The target is a predicted transcriptional regulator from Eubacteriales, or possibly one domain of it.

Target sequence: MNFDSKIPIYLQLHNHFQKLILSGELAPGMPIPSFRKIASEAQVNTNTVQRAMISLVHEGLVGKETGKGYSVIKDQEKIMYRRQELVQYTTKQFLHAMKALGYDRQQIIEVVFQYSNDNSDYGFENRIPTKGKLAER

The site is mostly helical, with a hydrophobic patch bordered by charged residues. The binder is a 68-residue minibinder with two helices.

Starting design: SEADREASRAFLEVNAAKDRFLSAVEEYERTGSPETRRAALEALRDYLRKLFKFIRAEIRREKERARQ

Folding the sequences together gives this model.
């Protein structure tokens, strides 16, 4: 893995495995590779891998069983519930920020749609009519 | 794979850009100034650009997995 030097390595490992679990690439009940194998492949200290795994246990996506090491939890419904929680949380943060900038619901939908079609380099603030603080355009 | 590495880098970039965008909006809410509003709009542009870069990288990765 290539790590961003501006972000703690254990968080980057956490996010990597979280993504694999929530996407289903690491299936419910699947064993997590040994900390030594992960540390070797990522070229990091095993304590950093352990910290990332402990944070995944705290989040409820990874479990530890006596004598077996770490594995993805077996409860698919808990995995899907966690996925929905993260989607809802991220969506609420985005909508709050957009409303603070003066976008209404229709304008938010239009901004997101325009960026979804690969022409995201265009200046969207000059194309999306909004109320309030954007009237000076 | 290269697609996996690309998606991982894009994921980290989008999360960093999200945090910068949300912080810039908080500053605009506090100040109400044209300068902080412009900074928040620039951070929004950066976040959306990185978000769809990540989505495109994920689509490429999924297509490669489906062929394997």
């Amino acid at each position: 893995m290539n790590f961003d030097s501006k972000i703690p390595i254990y968080l980057q490992l956490h996010n990597h495995f979280q993504k694999l679990i929530l996407s289903g690439e690491l299936a419910p009940g699947m064993p997590i590779p040994s900390f030594r194998k992960i540390a070797s492949e990522a070229q990091v200290n095993t304590n950093t891998v352990q910290r990332a795994m402990i944070s995944l246990v705290h989040e409820g996506l990874v479990g530890k069983e006596t004598g077996k090491g770490y594995s993805v939890i077996k409860d698919q419904e808990k995995i899907m519930y966690r996925r929905q929680e993260l989607v809802q949380y991220t969506t609420k943060q985005f909508l709050h920020a957009m409303k603070a900038l003066g976008y209404d619901r229709q304008q938010i939908i239009e901004v997101v749609f325009q960026y979804s079609n690969d022409n995201s380099d265009y200046g969207f603030e000059n194309r999306i009519p909004t109320k309030g603080k954007l009237a000076e355009r | 794979s290269e697609a996996d590495r690309e998606a991982s880098r894009a994921f980290l970039e989008v999360n960093a850009a999200k945090d910068r965008f949300l912080s810039a909006v908080e500053e605009y809410e506090r100040t109400g100034s044209p300068e902080t509003r412009r900074a928040a709009l620039e951070a929004l542009r950066d976040y959306l650009r990185k978000l769809f870069k990540f989505i495109r990288a994920e689509i490429r990765r999924e297509k490669e997995r489906a062929r394997q």

At the start, binder F21, V25, L44, Y47 and L48 cover the patch formed by target F94, A97, M98 and L101, while binder F52 reaches target V112 and Y115. All structures are computed, and every verdict on binding is a prediction from the modeled interface, not a measurement.

Trial 1 substitutes R to Q at position 9, in the first helix, and A to S at position 40, in the second. The old residues only graze target N2 and L101, respectively. The change seems to help predicted binding, and both substitutions are carried forward. Q9 hydrogen-bonds to the backbone of target N2 and S40 settles against target L101, although binder L44 loses target F124. Either firmer contact could account for the gain.

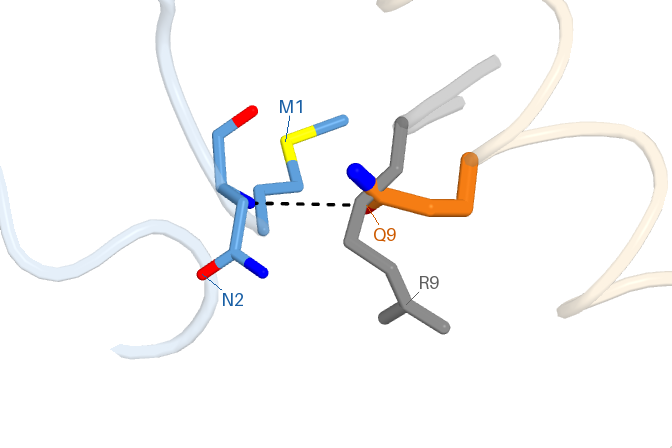
R to Q at binder position 9 beside target M1 and N2, with the old side chain gray, the new one orange and target residues blue. The close-ups each come from a single predicted structure, whose polar contacts are dashed; the text counts only contacts that most of the models share.

Trial 2 substitutes S to H at position 8, where the serine just brushes target H16. With histidine installed, the binder is predicted to be about equivalent to the running best, which stands. The larger ring rests against target H16, but this added contact apparently contributes little.

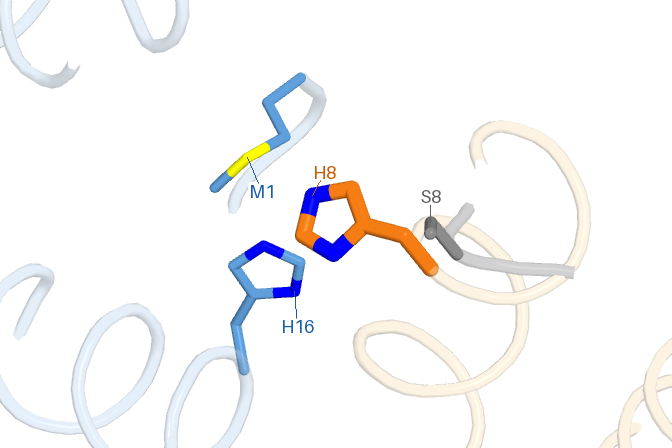
S to H at binder position 8, with target M1 and H16.

Trial 3 pairs S to A at position 8 with Q to R at position 9. S8 skims target H16, and Q9 bonds to the backbone of target N2. The modeled interface is plausibly as stable as before, and neither substitution is kept. A8 and R9 make only glancing contacts. The lost hydrogen bond seems dispensable, which hints that S40 matters more in trial 1, though no variant isolates it.

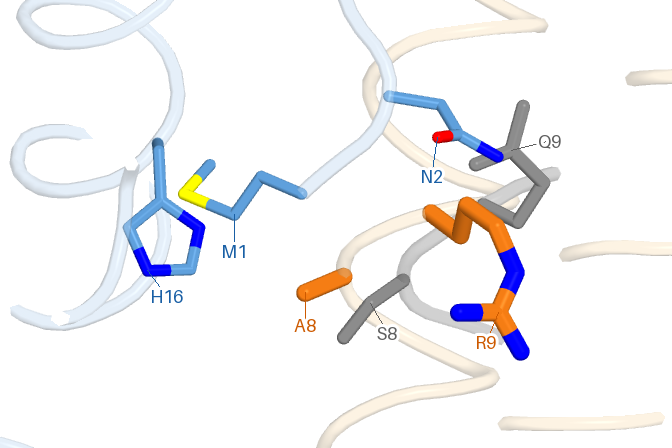
S to A at binder position 8 and Q to R at position 9, with target M1, N2 and H16.

Trial 4 combines L to K at position 12 with F to I at position 52. L12 lightly touches target M1, Q12 and H16, while F52, in the second helix, lies against target V112, Y115 and S116. The variant's predicted affinity is far lower than that of the running best, and it is dropped. The binder moves: K12 forms a salt bridge with target E25, binder F11 meets target L22, and I52 does not reach target V112. The smaller side chain may underfill that surface, but the lysine could also be responsible.

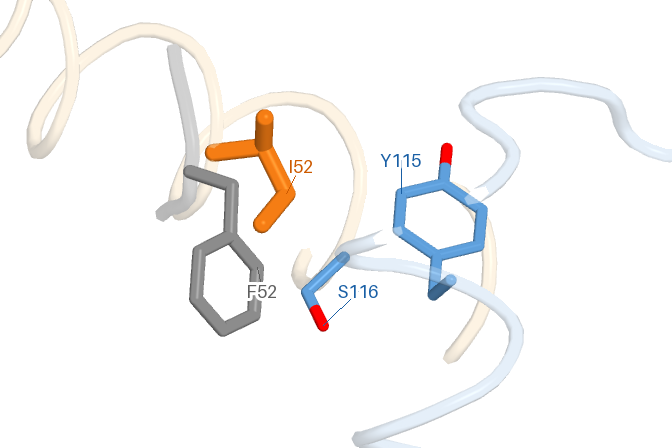
F to I at binder position 52, with target Y115 and S116 and the old binder superimposed on the new pose.

Trial 5 substitutes E to P at position 58, a second-helix residue that forms a salt bridge with target K19. The change seems to hurt predicted binding and is not kept. P58 makes no lasting contact with the target. Proline removes the charge pair and lacks the backbone NH that a helix needs, so either effect could explain the loss.

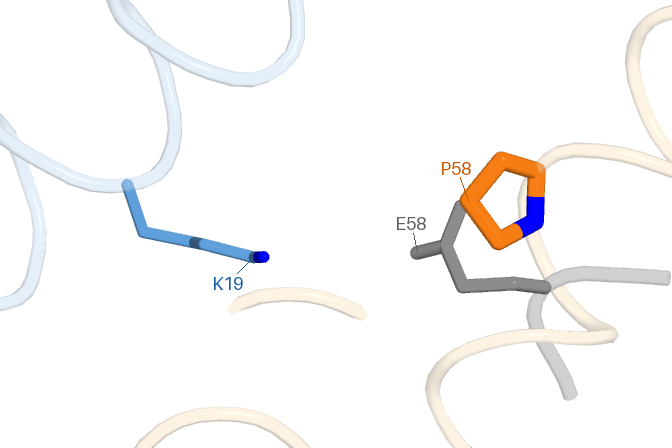
E to P at binder position 58, with target K19.

Trial 6 substitutes R to I at position 56, where the arginine pairs with target D121. With isoleucine installed, the binder is expected to be far inferior, and the running best stands. I56 finds no stable partner, the binder repositions, and its S40 leaves target L101. The salt bridge probably helps hold this arrangement, a job a nonpolar side chain cannot do.

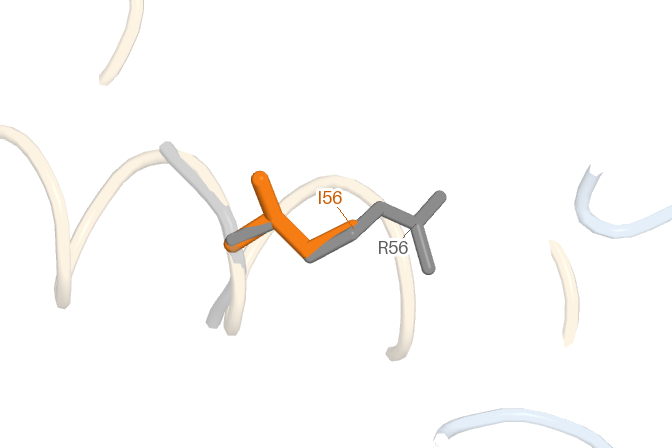
R to I at binder position 56, with the old binder superimposed on the new pose and no target residue near enough to draw.

Trial 7 substitutes K to L at position 18, where the first-helix lysine only grazes target T90. The modeled interface is plausibly far more stable, and this variant becomes the running best. L18 sits against target T90 and the binder resettles: its F11 trades target K19 for L22 and R83, and its S8 reaches target S23. Leucine likely lets the helix lie closer to the hydrophobic patch, without the cost of burying a charge.

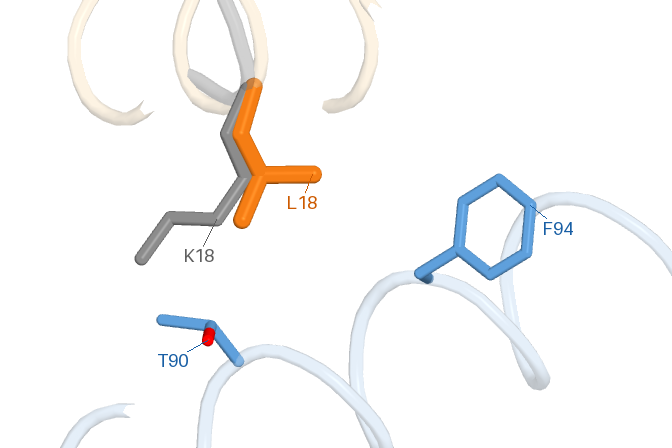
K to L at binder position 18, with target T90 and F94 and the old binder superimposed on the new pose.

Trial 8 substitutes Y to E at position 47, in the second helix, where the tyrosine rests on target F94. The variant's predicted affinity is far lower than that of the running best, so it is discarded. E47 still touches target F94, and binder L18 now does too, while binder L12 loses target E25. The likely problem is a carboxylate stripped of water against a nonpolar ring.

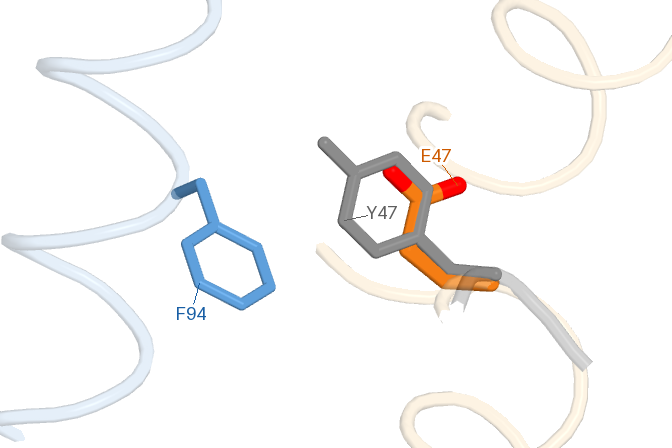
Y to E at binder position 47, with target F94.

Trial 9 makes two second-helix substitutions, P to E at position 34 and R to D at position 49. P34 has no consistent target contact, and R49 just brushes target Y115. The change seems to do little to predicted binding and is not kept. E34 stays clear of the target, and D49 hydrogen-bonds to target Y115. That bond may be offset as binder S8 loses target E25 and binder L48 loses target F94.

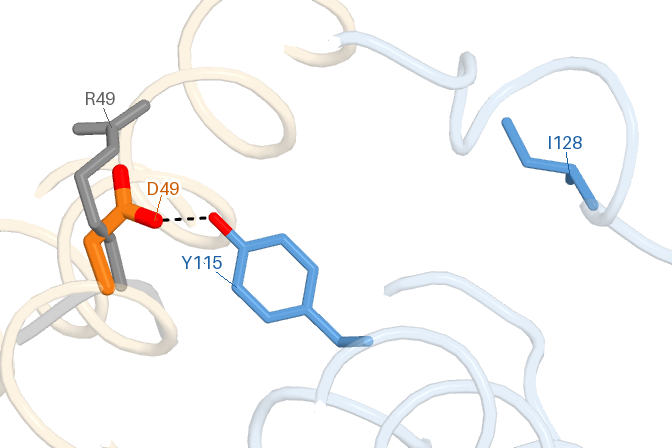
R to D at binder position 49, with target Y115 and I128.

Trial 10 combines N to L at position 15, in the first helix, with Y to F at position 47. N15 lies against target K19, and Y47 against target F94. With both installed, the binder is predicted to be superior, and it becomes the running best. L15 touches target K19 and L86, while F47 keeps target F94. Binder F11 moves from target L22 to L86 and V87, binder Q9 hydrogen-bonds to target E25, and binder S8 loosens its contacts. Both substitutions remove polar groups near hydrophobic surface, a reasonable explanation, but neither can be credited alone.

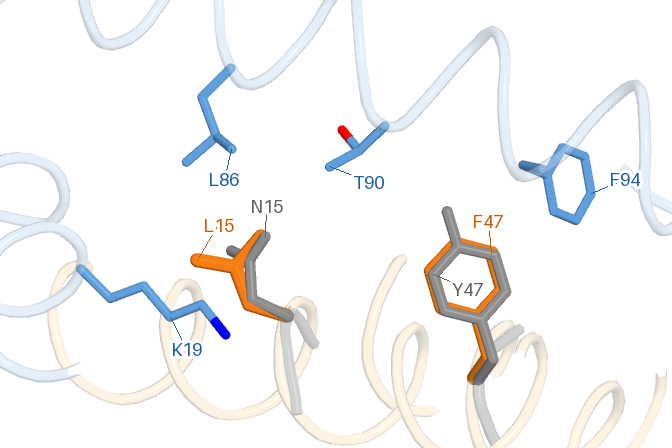
N to L at binder position 15 and Y to F at position 47, with target K19, L86, T90 and F94.

Trial 11 substitutes V to W at position 25 and L to Y at position 48. V25, in the first helix, fits against target A97 and L101, and L48 against target Y115. The modeled interface is plausibly far less stable, and both are dropped. The binder cannot be placed reliably, so its new contacts are unknown. One or both large rings may overfill the available space.

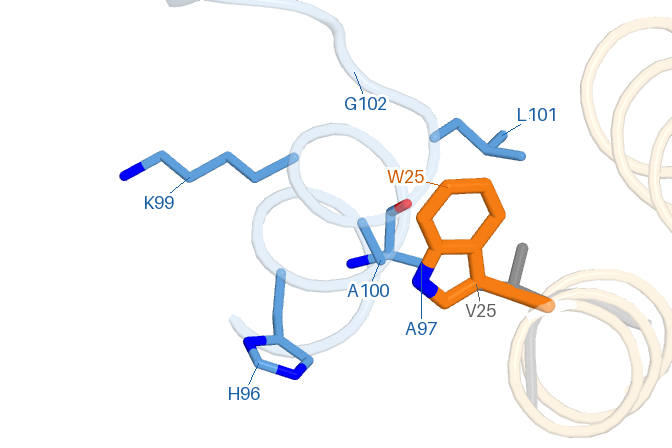
V to W at binder position 25, with the variant superimposed on the earlier pose beside target H96, A97, A100 and L101.

Trial 12 pairs L to Y at position 18 with F to L at position 47. Both old residues touch target F94, and L18 also meets target T90. The variant's predicted affinity is far lower than that of the running best, which stands. Y18 keeps its contacts, adds target Q93 and hydrogen-bonds to the backbone of target T90, while L47 remains on target F94. However, binder F11 loses target L86 and V87, and binder F21 loses target M98. Redistributing bulk around target F94 may disturb the neighboring fit.

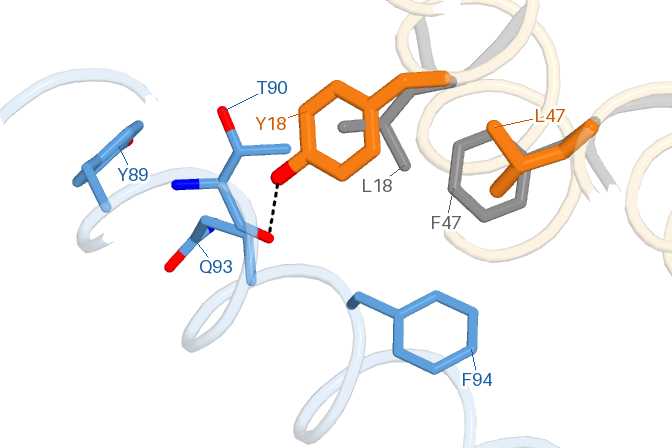
L to Y at binder position 18 and F to L at position 47, with target Y89, T90, Q93 and F94.

Trial 13 substitutes E to K at position 29, where the first-helix glutamate leans on target A100. The change seems to do little to predicted binding and is not kept. K29 makes the same contact, suggesting that it depends on the side chain's carbon stem rather than its charge.

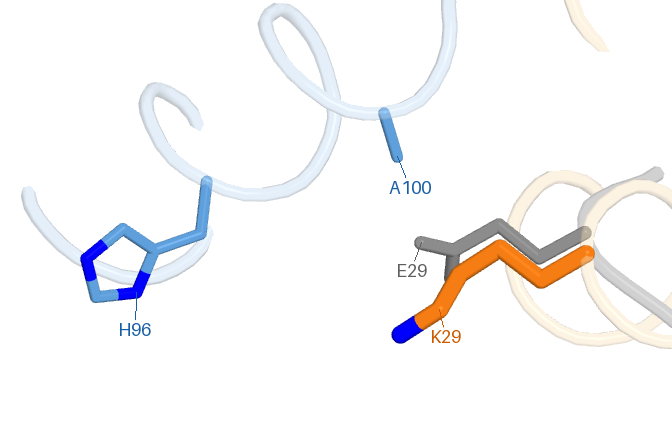
E to K at binder position 29, with target H96 and A100.

Trial 14 combines F to M at position 11 with V to E at position 25. F11 nestles among target S23, R83, L86 and V87, and V25 meets target A97 and L101. With both installed, the binder is expected to be far inferior, and it is set aside. No dependable bound arrangement emerges. Glutamate would bring charge onto the hydrophobic patch, and flexible methionine may replace the ring poorly, but their effects cannot be separated.

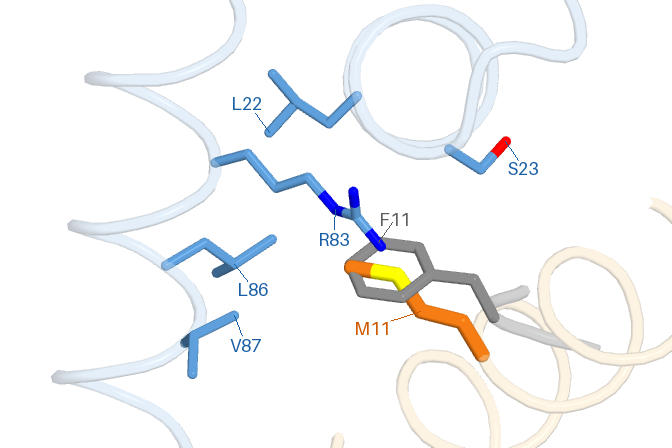
F to M at binder position 11, with target L22, S23, R83, L86 and V87.

Trial 15 substitutes F to T at position 11 and L to K at position 12. F11 occupies the same niche, and L12 now lies along target K19, L20, S23 and E25. The modeled interface is plausibly far less stable, and neither is kept. T11 retains only target S23, and K12 again forms a salt bridge with target E25. Binder Q9 loses its bond to target E25, and binder R37 slips off target K131. The salt bridge apparently cannot replace the lost nonpolar contact.

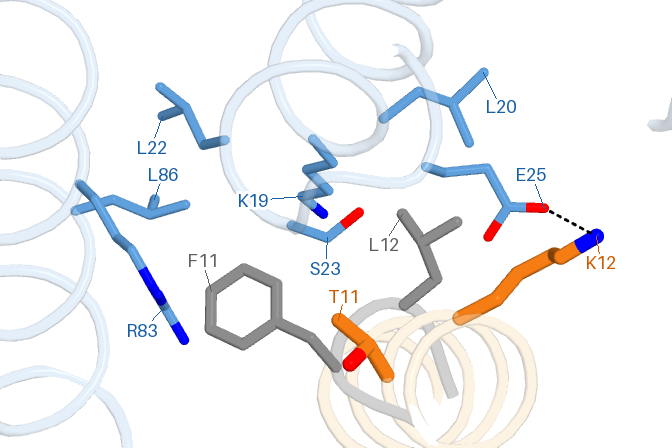
F to T at binder position 11 and L to K at position 12, with target K19, L20, S23, E25, R83 and L86.

Trial 16 pairs F to Y at position 11 with L to M at position 48. F11 contacts target S23, R83, L86 and V87, and L48 contacts target Y115. The variant's predicted affinity is far lower than that of the running best, and it is dropped. M48 adds target V112, but Y11 keeps only target S23. Binder L18 also loses target F94, and binder R37 loses target K131. The hydroxyl may keep the ring out of its niche, though methionine could share the blame.

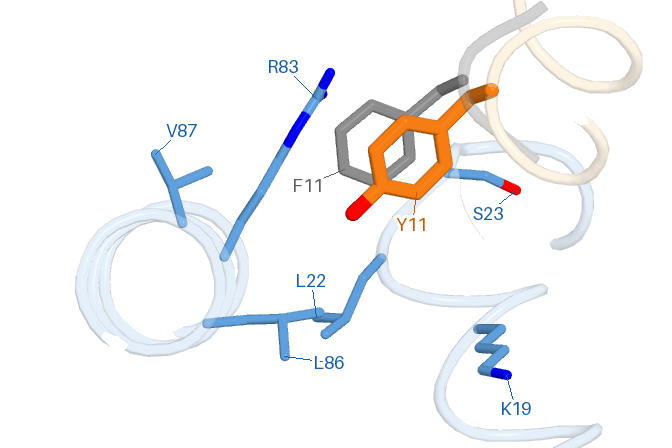
F to Y at binder position 11, with target K19, L22, S23, R83, L86 and V87.

The best design overall comes from trial 10 and carries Q9, L15, L18, S40 and F47. Its interface is modeled with confidence, and it is predicted to bind far better than the starting design.

Final design: SEADREASQAFLEVLAALDRFLSAVEEYERTGSPETRRASLEALRDFLRKLFKFIRAEIRREKERARQ

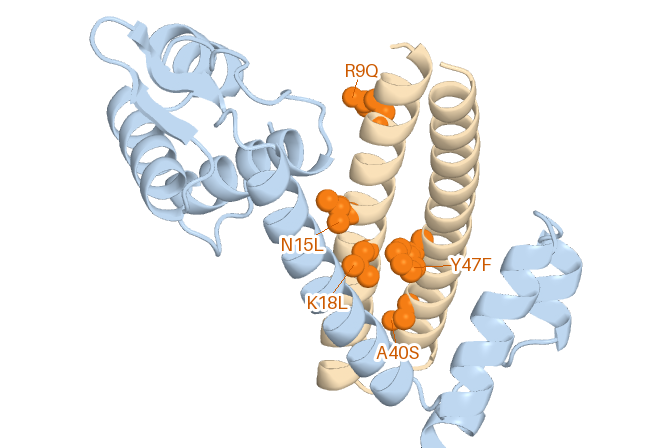
The final complex, with the target pale blue, the binder pale orange and side chains that differ from the start as orange spheres.

The predictions favor a continuous, closely fitted hydrophobic face against this target. The clearest single gain is leucine at binder position 18, beside target T90 and F94. On the first helix, the models also favor F11 and L15 near target L86, L12 along target L20, and F21 with a compact V25 over target A97 and L101. On the second, they favor an uncharged aromatic ring at position 47 against target F94, with L48 and F52 by target Y115. Most of these preferences rest on paired substitutions or modeled contacts, so they are less certain individually.

Polar residues suit the rim, where binder D19 pairs with target K19 and binder R45 with target E125. Binder R56 and E58 are worth retaining, although their salt bridges are seen only in earlier poses. Positions 8, 9, 29, 34 and 49 appear tolerant of the changes tried. The predictions argue against charge at positions 18 and 47 and proline at 58 and, more tentatively, against lysine at 12, charge at 25, bulky rings at 18, 25 or 48, and replacing F11.